Engineer: We are designing a small binder against a thioesterase domain-containing protein from Microthrix. The target sequence is: MTFTGIPNPTDFAALPSEATEKWGTFPGHMGGANFAQLVGLQLEEVRADYARMRVPWRPEIRQPAGMMHGGALATLVDTVVVPAIACAYEQVPVMLTLNLSLSYLGGILDSDAIAHGWVTRRGRSIVFCEAVVADESGNLAVRGTLTYKVSTPRPTN
The 68-residue starting design is: MRYRIVVNEIPLFGGRVMLVAKILRFNDDGSLVEVARAKVEAPKADADTDPRIVRDLVAEVIRKYEAQ

The predicted pose of the binder on its target:
């Protein structure tokens, strides 16, 4: 764990050398008009079972007291685990959030939000994850737990 | 190791955008890591019609990478 309970990224296993090639433009691959892209999420790091993403600070995602909106932070948490989950599969699975539980521990003001997401347990169709969000100074803002359903589309006859 | 420069657009109020340039490194161990970033805000119309905005943003992110 590096700080506030976040695993060290180098503790996560290697992937095949081209495994993350398709993720360079994420979340843009999910369609450029998707909600994660509207919120402004930017991918920074992907490893086996781990990812890091950022939301740039701007007025459009403030809440009325001037801090980053809790909804933007929730979107960041829900999205950061997607590459962390998906890179274990040869084909990107259909992924659905089943549970998103967040504790808002501090506000983010005049700073980007940086999320770390990682897989804590991988079942056949159910994947459990954790995430944390900190500001650029390392102050913890959010802790999250997630449950995802994963499935691979079946070929038609 | 392979590198890619990615420029993303984030909408702002008032017909403006934030452009974010990132240098991504795709490592031989399969990991992806951002190694530099830069951003600029501009009117959407200018971002769409003036390639010098992206040129200057890419030059800035390369300068940041080189300064590390």
């Amino acid at each position: 764990m590096t700080f506030t309970g976040i695993p060290n990224p180098t503790d996560f296993a290697a992937l095949p050398s081209e495994a993350t090639e398709k993720w360079g433009t994420f979340p843009g691959h999910m369609g450029g008009a998707n909600f994660a892209q509207l919120v402004g999420l930017q991918l920074e790091e992907v490893r086996a079972d781990y990812a890091r993403m950022r939301v740039p600070w701007r007025p459009e995602i403030r809440q009325p007291a001037g801090m980053m909106h809790g909804g933007a932070l929730a979107t960041l948490v829900d999205t950061v685990v997607v590459p962390a989950i998906a890179c274990a599969y040869e084909q990107v699975p259909v992924m659905l959030t089943l549970n998103l539980s967040l504790s808002y521990l501090g506000g983010i003001l005049d700073s980007d939000a940086i999320a770390h997401g990682w897989v804590t347990r991988r079942g056949r169709s159910i994947v459990f994850c954790e995430a944390v969000v900190a500001d650029e100074s390392g102050n913890l803002a959010v802790r999250g737990t997630l449950t995802y359903k994963v499935s691979t589309p079946r070929p038609t006859n | 190791m392979r590198y890619r420069i990615v420029v993303n657009e984030i909408p702002l109020f008032g017909g403006r955008v934030m452009l974010v340039a990132k240098i991504l490194r795709f490592n031989d161990d399969g990991s992806l890591v951002e190694v530099a970033r830069a951003k600029v805000e501009a009117p959407k119309a200018d971002a769409d019609t003036d390639p010098r905005i992206v040129r200057d943003l890419v030059a800035e992110v390369i300068r940041k990478y080189e300064a590390q």
How does it sit on the target?

Analyst: Every pose, contact and verdict here comes from a structure prediction model; none was measured in a laboratory. In the modelled complex, the binder lays three strands against the target. On strand 3, the backbones of binder Leu32 and Glu34 pair with those of target Val46 and Glu44. Leu32 also rests on target Thr20, Trp23 and Leu43. On strand 1, Arg2 and Arg4 form salt bridges with target Glu21, Ile10 covers target Gly40, Pro56 and Arg58, and Leu12 lies over target Arg58 and Glu60. Strand 2 adds Met18, Leu24 and Phe26.

Engineer: Trial 1 is Leu12Glu + Lys22Gln + Arg37Glu. What does it do to the starting design?

Analyst: It is predicted to be very harmful, so the starting design remains the current lead. The model cannot settle the variant on the target, which leaves only the old contacts to read. Lys22, on strand 2, gives a side-chain hydrogen bond to the backbone of target Leu43, while Arg37, at the end of strand 3, makes a salt bridge with target Glu44. Glutamate at 37 would put negative beside negative, a likely part of the harm, though three replacements came together.

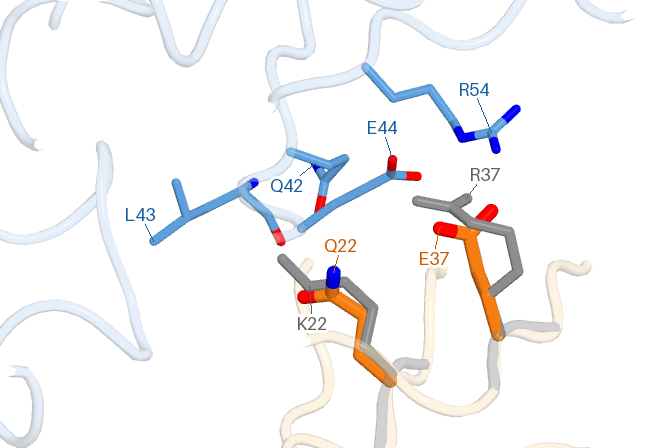
Arg37Glu and Lys22Gln near target Gln42, Leu43, Glu44 and Arg54, with old side chains gray, new ones orange and target residues blue. These views use one predicted model apiece and draw its polar contacts as dashes; a bond that most other predictions lack is treated as absent in the text.

Engineer: Trial 2 keeps position 12 nonpolar: Leu12Val + Arg37Ile.

Analyst: This pair is expected to hurt badly, and the current lead is unchanged. No dependable placement emerges. Valine is still nonpolar but smaller than the leucine that covers target Arg58 and Glu60. Isoleucine has no charge with which to answer target Glu44, probably a real loss, but the trial doesn't separate the two positions.

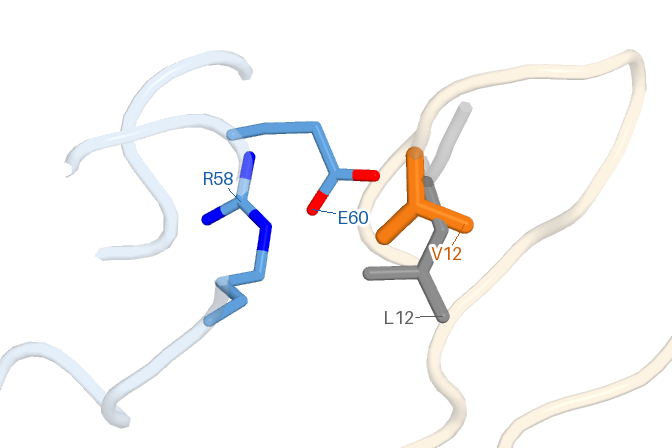
Leu12Val beside target Arg58 and Glu60.

Engineer: Trial 3 is Leu12Lys + Val33His. Lysine would face target Glu60, and position 33 is on strand 3.

Analyst: A large drop is predicted, and the current lead stays. Opposite charge near target Glu60 sounds attractive, yet the model finds no reliable pose. Val33 originally rests on target Glu45, and histidine is larger and more polar. The contacts don't show which replacement does the damage.

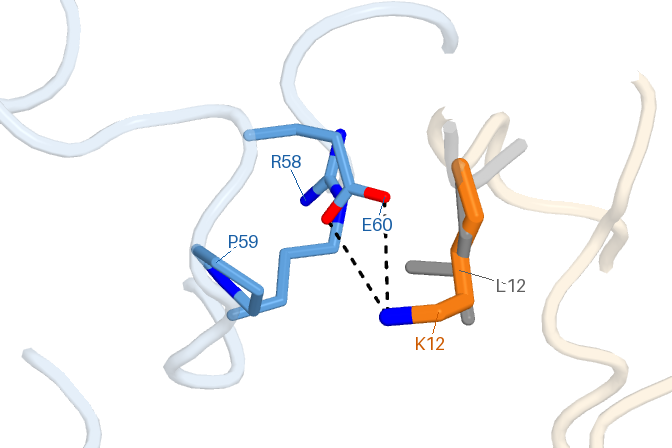
Leu12Lys beside target Arg58, Pro59 and Glu60.

Engineer: For trial 4, the replacements are Asn8Gln + Leu32Ile + Glu34Ser.

Analyst: The set is predicted to be strongly harmful, and it goes no further. Asn8, on strand 1, hydrogen-bonds to target Gln42. Leu32 fills the space by target Thr20, Trp23 and Leu43, and Glu34 sits uncomfortably close to target Glu44, negative against negative. Removing that last charge might be expected to ease matters, but the variant has no trustworthy pose, so the cause stays open.

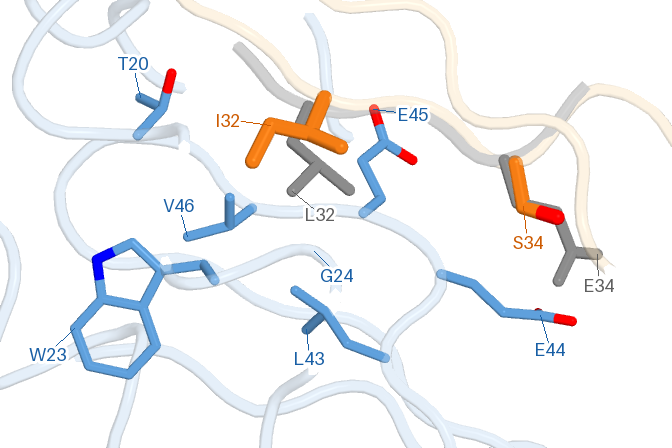
Leu32Ile and Glu34Ser near target Thr20, Trp23, Gly24, Leu43, Glu44, Glu45 and Val46.

Engineer: Trial 5 retains a positive charge at 37: Leu32Thr + Arg37Lys.

Analyst: It is expected to hurt a great deal, so the current lead holds. Again the model gives no firm placement. Threonine is smaller and more polar than leucine, a poor trade beside target Trp23 and Leu43, which may explain much of the result. Whether lysine at 37 would be tolerated alone remains unknown.

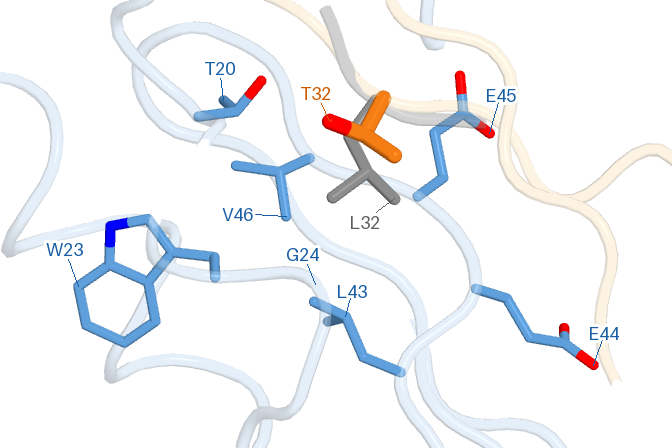
Leu32Thr near target Thr20, Trp23, Gly24, Leu43, Glu44, Glu45 and Val46.

Engineer: Trial 6 spans all three strands: Arg2Lys + Leu24Lys + Val33Phe.

Analyst: The combination is predicted to be severely harmful and is dropped. Arg2 makes a side-chain hydrogen bond to the backbone of target Ser17 and a salt bridge with target Glu21; lysine keeps the charge. Leu24 lies against target Gly24, where a charged lysine probably suits the nonpolar contact less well. With no secure pose, that remains a guess.

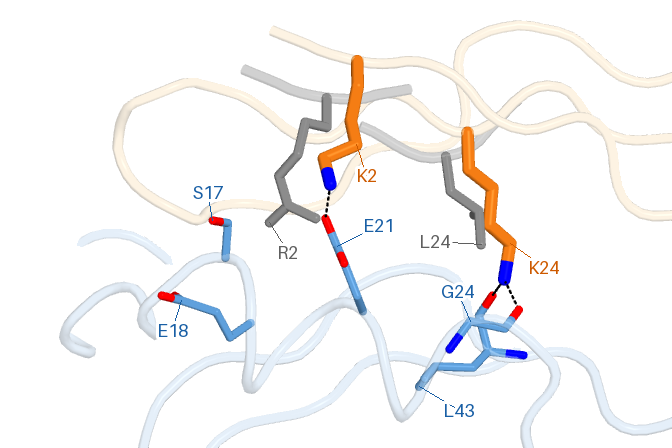
Arg2Lys and Leu24Lys near target Ser17, Glu18, Glu21, Gly24 and Leu43.

Engineer: Next, trial 7 alters two neighbors on strand 3: Val33Leu + Glu34Ser.

Analyst: This one is predicted to be helpful, and it becomes the current lead. Leu33 still rests on target Glu45. Ser34 keeps the backbone pairing with target Glu44 but no longer sets a negative charge against it, the likeliest source of relief. Unchanged Arg37 now forms a salt bridge with target Asp112. The two replacements aren't tested apart, so the credit is shared.

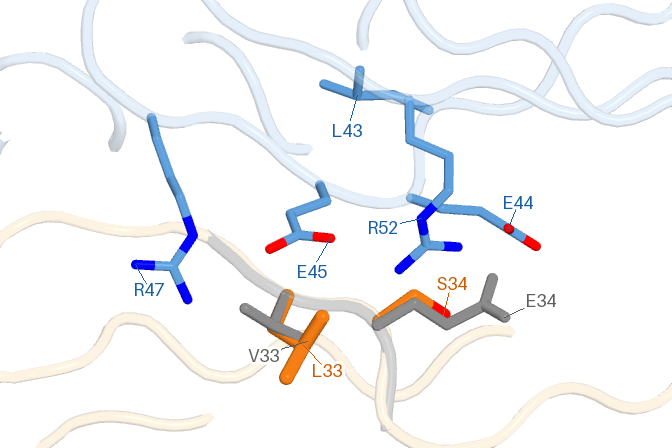
Glu34Ser and Val33Leu near target Leu43, Glu44, Glu45, Arg47 and Arg52.

Engineer: Building on that, trial 8 brings in bulk and charge: Leu12Tyr + Phe13Trp + Leu33Lys.

Analyst: The model expects it to hurt heavily, so the current lead is kept. Phe13, next to Leu12 on strand 1, covers target Glu60 and hydrogen-bonds to it through its own backbone. Both strand 1 replacements are aromatic, and lysine at 33 would bring positive charge towards target Glu45. None of this yields a convincing pose, and the old contacts don't single out a culprit.

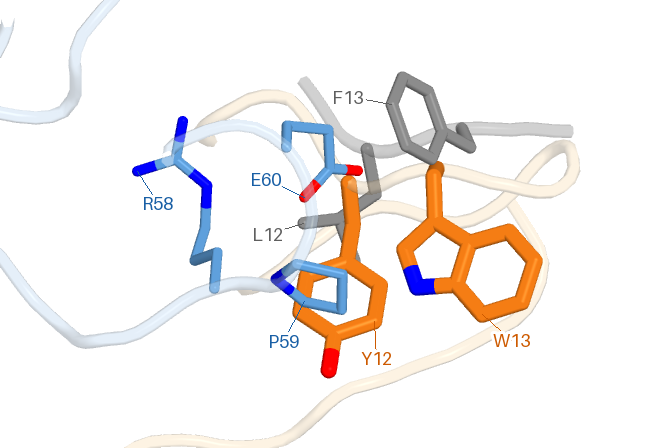
Leu12Tyr and Phe13Trp beside target Arg58, Pro59 and Glu60.

Engineer: Trial 9 is Phe26Tyr + Leu33Phe, aromatic at both positions.

Analyst: It is predicted to be harmful, though less drastically than the earlier failures, and the current lead stands. Here the pose can be read. Tyr26 keeps Phe26's contact with target Thr20 and Glu21 and adds a side-chain hydrogen bond to the backbone of Glu21. Phe33 touches target Arg47 as well as Glu45. Elsewhere, however, binder Asp29 loses its salt bridge with target Arg47, and Leu32 loses contact with Thr20. Those losses may outweigh the gains.

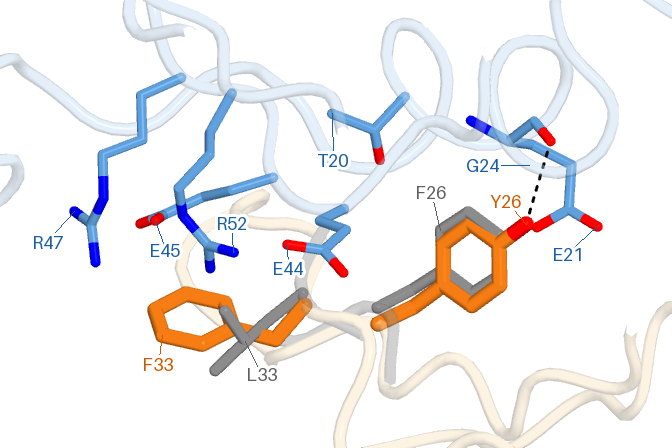
Phe26Tyr and Leu33Phe near target Thr20, Glu21, Gly24, Glu44, Glu45, Arg47 and Arg52.

Engineer: In trial 10 the replacements are Leu12Arg + Lys22Ile + Leu24Pro.

Analyst: A steep loss is predicted, and nothing is carried forward. Arginine at 12 would approach target Glu60 but also target Arg58, which has the same charge. Isoleucine cannot make Lys22's side-chain hydrogen bond to target Leu43. Proline is generally awkward within a strand, so Leu24Pro is a plausible contributor, but the variant never finds a steady position.

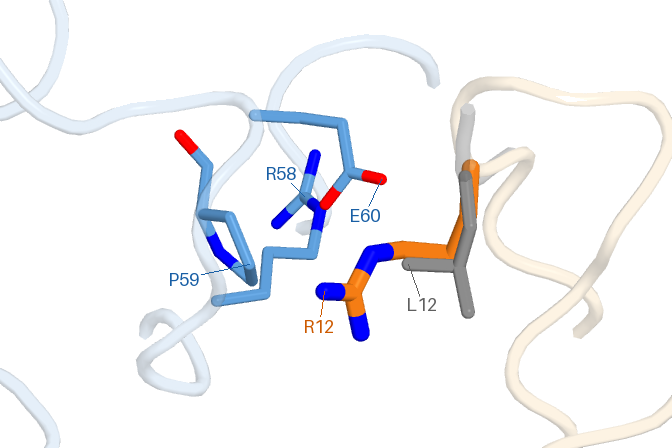
Leu12Arg beside target Arg58, Pro59 and Glu60.

Engineer: Trial 11 is Gly30Ala + Leu32Ile, both on strand 3.

Analyst: It is predicted to be very harmful, leaving the current lead in place. Gly30's backbone bonds to target Leu15 and Thr20. Ala30 instead presses against target Leu15, Pro16 and Ser17, and those hydrogen bonds disappear. Ile32 keeps its backbone pairing and still meets target Trp23, so the added methyl at 30 looks the likelier problem. Met18 also loses target Pro56.

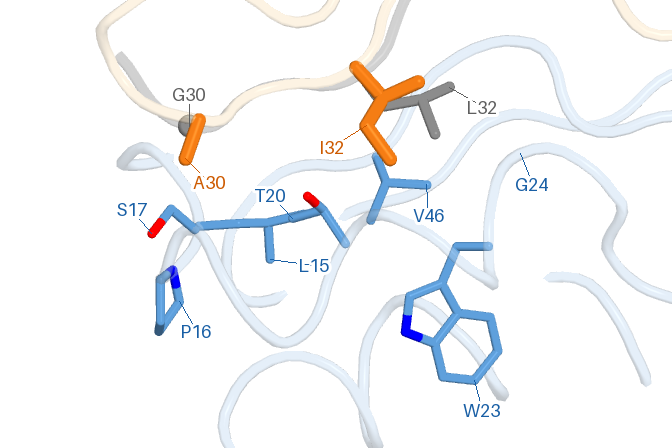
Leu32Ile and Gly30Ala near target Leu15, Pro16, Ser17, Thr20, Trp23, Gly24 and Val46.

Engineer: Trial 12 avoids adding charge: Ile10Tyr + Leu12Met + Leu24Ile.

Analyst: Even so, it is expected to hurt severely, and the current lead persists. Ile10 covers target Gly40, Pro56 and Arg58, and tyrosine there is much larger. Methionine and isoleucine remain nonpolar, so loss of greasiness can't be the whole story. Without a dependable pose, the contacts leave the result unexplained.

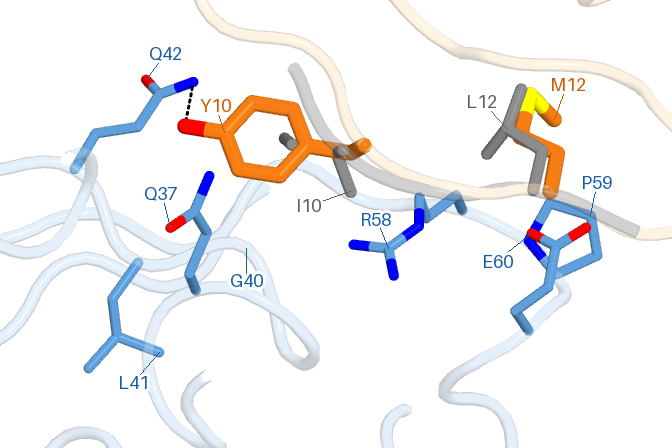
Ile10Tyr and Leu12Met near target Gln37, Gly40, Leu41, Gln42, Arg58, Pro59 and Glu60.

Engineer: Trial 13 is Met18Glu + Arg37Gln.

Analyst: Both go, because the pair is predicted to be extremely harmful. Met18, on strand 2, rests on target Pro56, a nonpolar contact poorly matched by glutamate. In the current lead, Arg37 forms salt bridges with target Asp112 and Glu136; neutral glutamine cannot. Either loss could matter, and the model offers no firm pose to separate them.

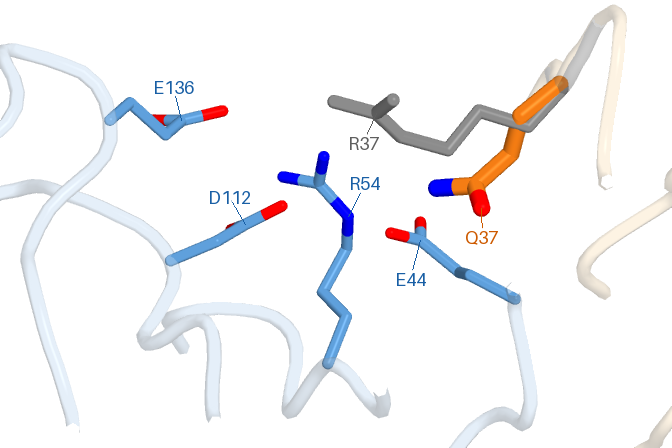
Arg37Gln near target Glu44, Arg54, Asp112 and Glu136.

Engineer: Trial 14 combines the chain end with strand 2: Met1Pro + Leu24Tyr.

Analyst: The pair is predicted to be helpful and becomes the current lead. Residue 1 has no lasting target contact before or after. Tyr24 keeps leucine's contact with target Gly24, reaches Leu43, and adds a side-chain hydrogen bond to Leu43's backbone. Lys22 shifts its bond from there to target Gln42, while Asn8 loses its own bond to Gln42. Tyrosine's mix of aromatic surface and polar group probably helps, though Met1Pro isn't tested separately.

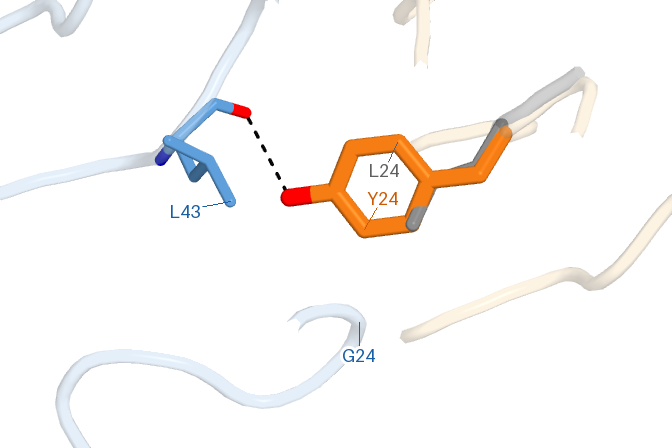
Leu24Tyr near target Gly24 and Leu43.

Engineer: Trial 15 goes to the binder's helices: Thr49Ser + Glu60Asp, where this Glu60 is the binder's own.

Analyst: It is predicted to be harmless, with essentially no change, so the current lead remains as it was. Neither position has a lasting target contact, before or after. Both replacements are also chemically mild: serine keeps the hydroxyl, and aspartate keeps the negative charge.

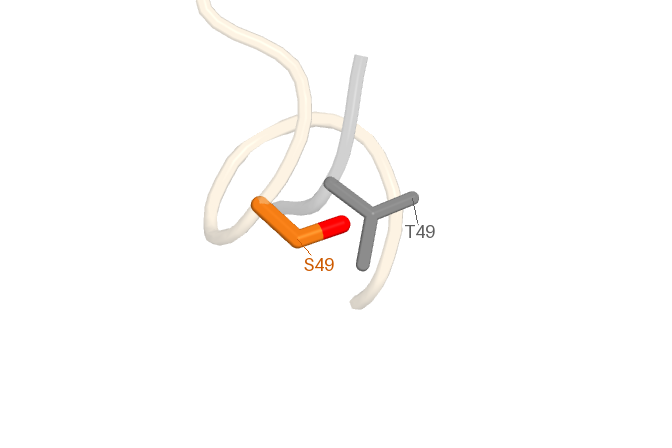
Thr49Ser on the binder's first helix, with no target residue close enough to be drawn.

Engineer: Trial 16 is Pro11Asp + Phe26Leu + Leu32Ala.

Analyst: It is expected to hurt very badly, and the current lead is retained. Pro11, on strand 1, only skirts target Leu38 and Arg58. Phe26 and Leu32 carry more contact, with Leu32 now meeting target Thr20, Trp23, Leu43 and Val46. Alanine gives up much of that nonpolar surface, a reasonable suspect, but the pose is unreliable and the three effects are tangled.

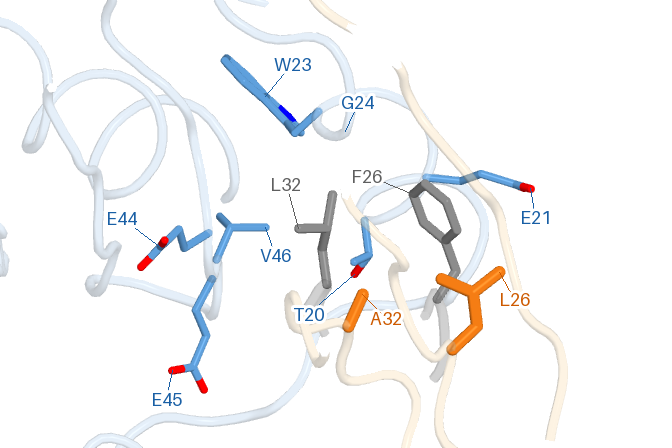
Leu32Ala and Phe26Leu near target Thr20, Glu21, Trp23, Gly24, Glu44, Glu45 and Val46.

Engineer: What about trial 17, Ile10Ser + Arg37Glu?

Analyst: The prediction is strongly harmful, so neither is kept. Ser10 has only loose contact with target Gln37, Gly40 and Arg58, and no longer covers Pro56. Glu37 gives up the salt bridge with target Asp112 and comes near target Glu44, which is also negative. A few new contacts appear on strand 1, including Phe13 on target Pro59, but they don't compensate. Lost nonpolar surface and reversed charge probably both count.

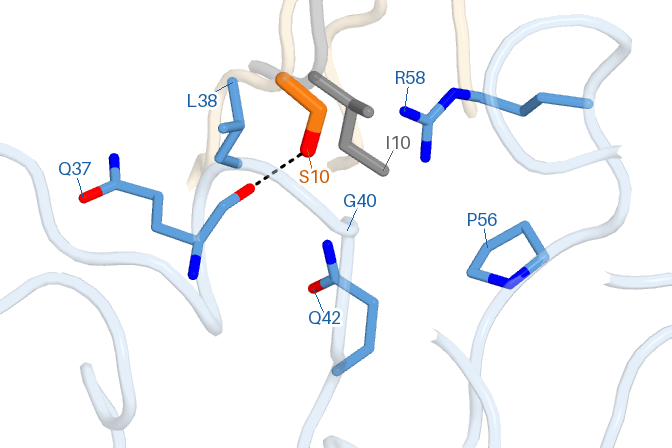
Ile10Ser near target Gln37, Leu38, Gly40, Gln42, Pro56 and Arg58.

Engineer: Trial 18 is Pro11Val + Lys22Gln + Thr49Ser.

Analyst: This set is predicted to be helpful, and it is the new current lead. Gln22 makes a side-chain hydrogen bond to the backbone of target Leu43, where Lys22 had bonded to target Gln42. Val11 stays at the edge, near target Arg58, and Ser49 remains away from the target. Leu32 loses its touch on Leu43. Since Thr49Ser made no difference in trial 15, the gain more likely comes from the other two, but they aren't separated.

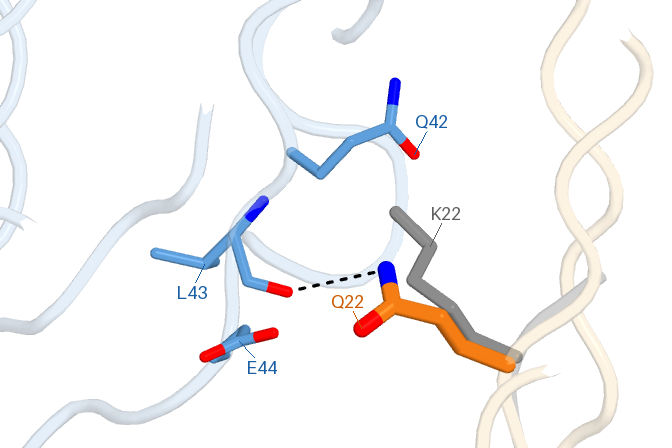
Lys22Gln near target Gln42, Leu43 and Glu44.

Engineer: And trial 19, Ile10Leu + Leu12Asp + Leu33Phe?

Analyst: It is predicted to be very harmful, and the current lead stays. Leu10 keeps all of Ile10's contacts, and Phe33 still rests on target Glu45. Asp12, however, swaps a nonpolar contact for a negative charge close to target Glu60. That repulsion is the clearest suspect, though not an isolated one.

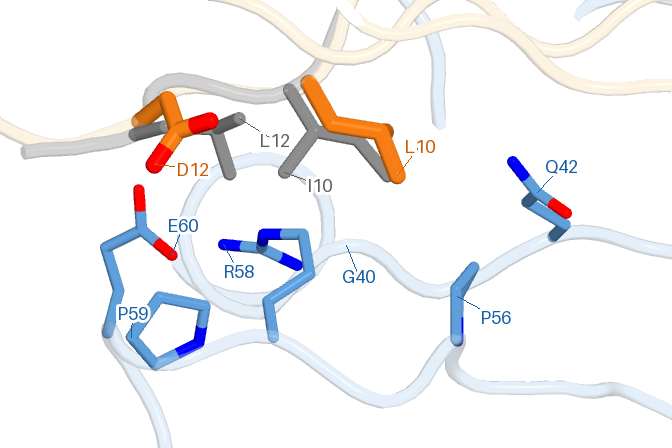
Ile10Leu and Leu12Asp near target Gly40, Gln42, Pro56, Arg58, Pro59 and Glu60.

Engineer: Which design finishes best, and how does it compare with the start?

Analyst: The best is the design from trial 18, with a large predicted improvement over the start and a confident modelled interface. It carries Met1Pro + Pro11Val + Lys22Gln + Leu24Tyr + Val33Leu + Glu34Ser + Thr49Ser. Its sequence is: PRYRIVVNEIVLFGGRVMLVAQIYRFNDDGSLLSVARAKVEAPKADADSDPRIVRDLVAEVIRKYEAQ

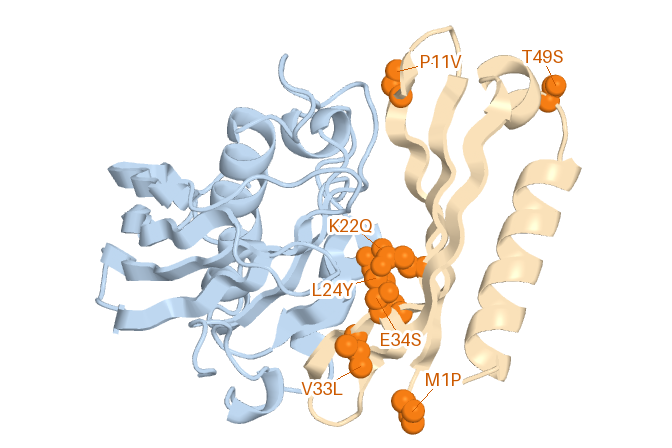
The whole final complex, with the target pale blue, the binder pale orange, and side chains that differ from the start shown as orange spheres.

Engineer: What, then, does this target want from a binder?

Analyst: The predictions favor nonpolar side chains at 10, 12, 18, 26 and 32. Leucine at 12 and 32 looks especially hard to replace: every trial that changes either fails, even with other nonpolar residues, although always in company. At 10, serine loses contact, while leucine preserves it in a trial that fails with Asp12 present.

On strand 2, the predictions favor tyrosine at 24, touching target Gly24 and Leu43, and an uncharged polar glutamine at 22, though each arrived with other replacements. Glutamine at 22 also appears in the failed trial 1, so it can't rescue a poor set.

On strand 3, they favor glycine at 30, leucine at 33 and serine at 34, where the backbone pairing survives without glutamate's repulsion from target Glu44. Phenylalanine at 33 never appears in a successful trial. Arginine at 37 should stay, facing target Asp112; lysine there failed only alongside Leu32Thr, so it remains unresolved. At the other edge, Arg2 and Arg4 suit target Glu21.

Above all, avoid negative charge at 12, 34 and 37, where target glutamates lie close, and avoid trimming or adding polarity to the nonpolar contacts. Changes far from the target, such as Thr49Ser, are expected to matter little.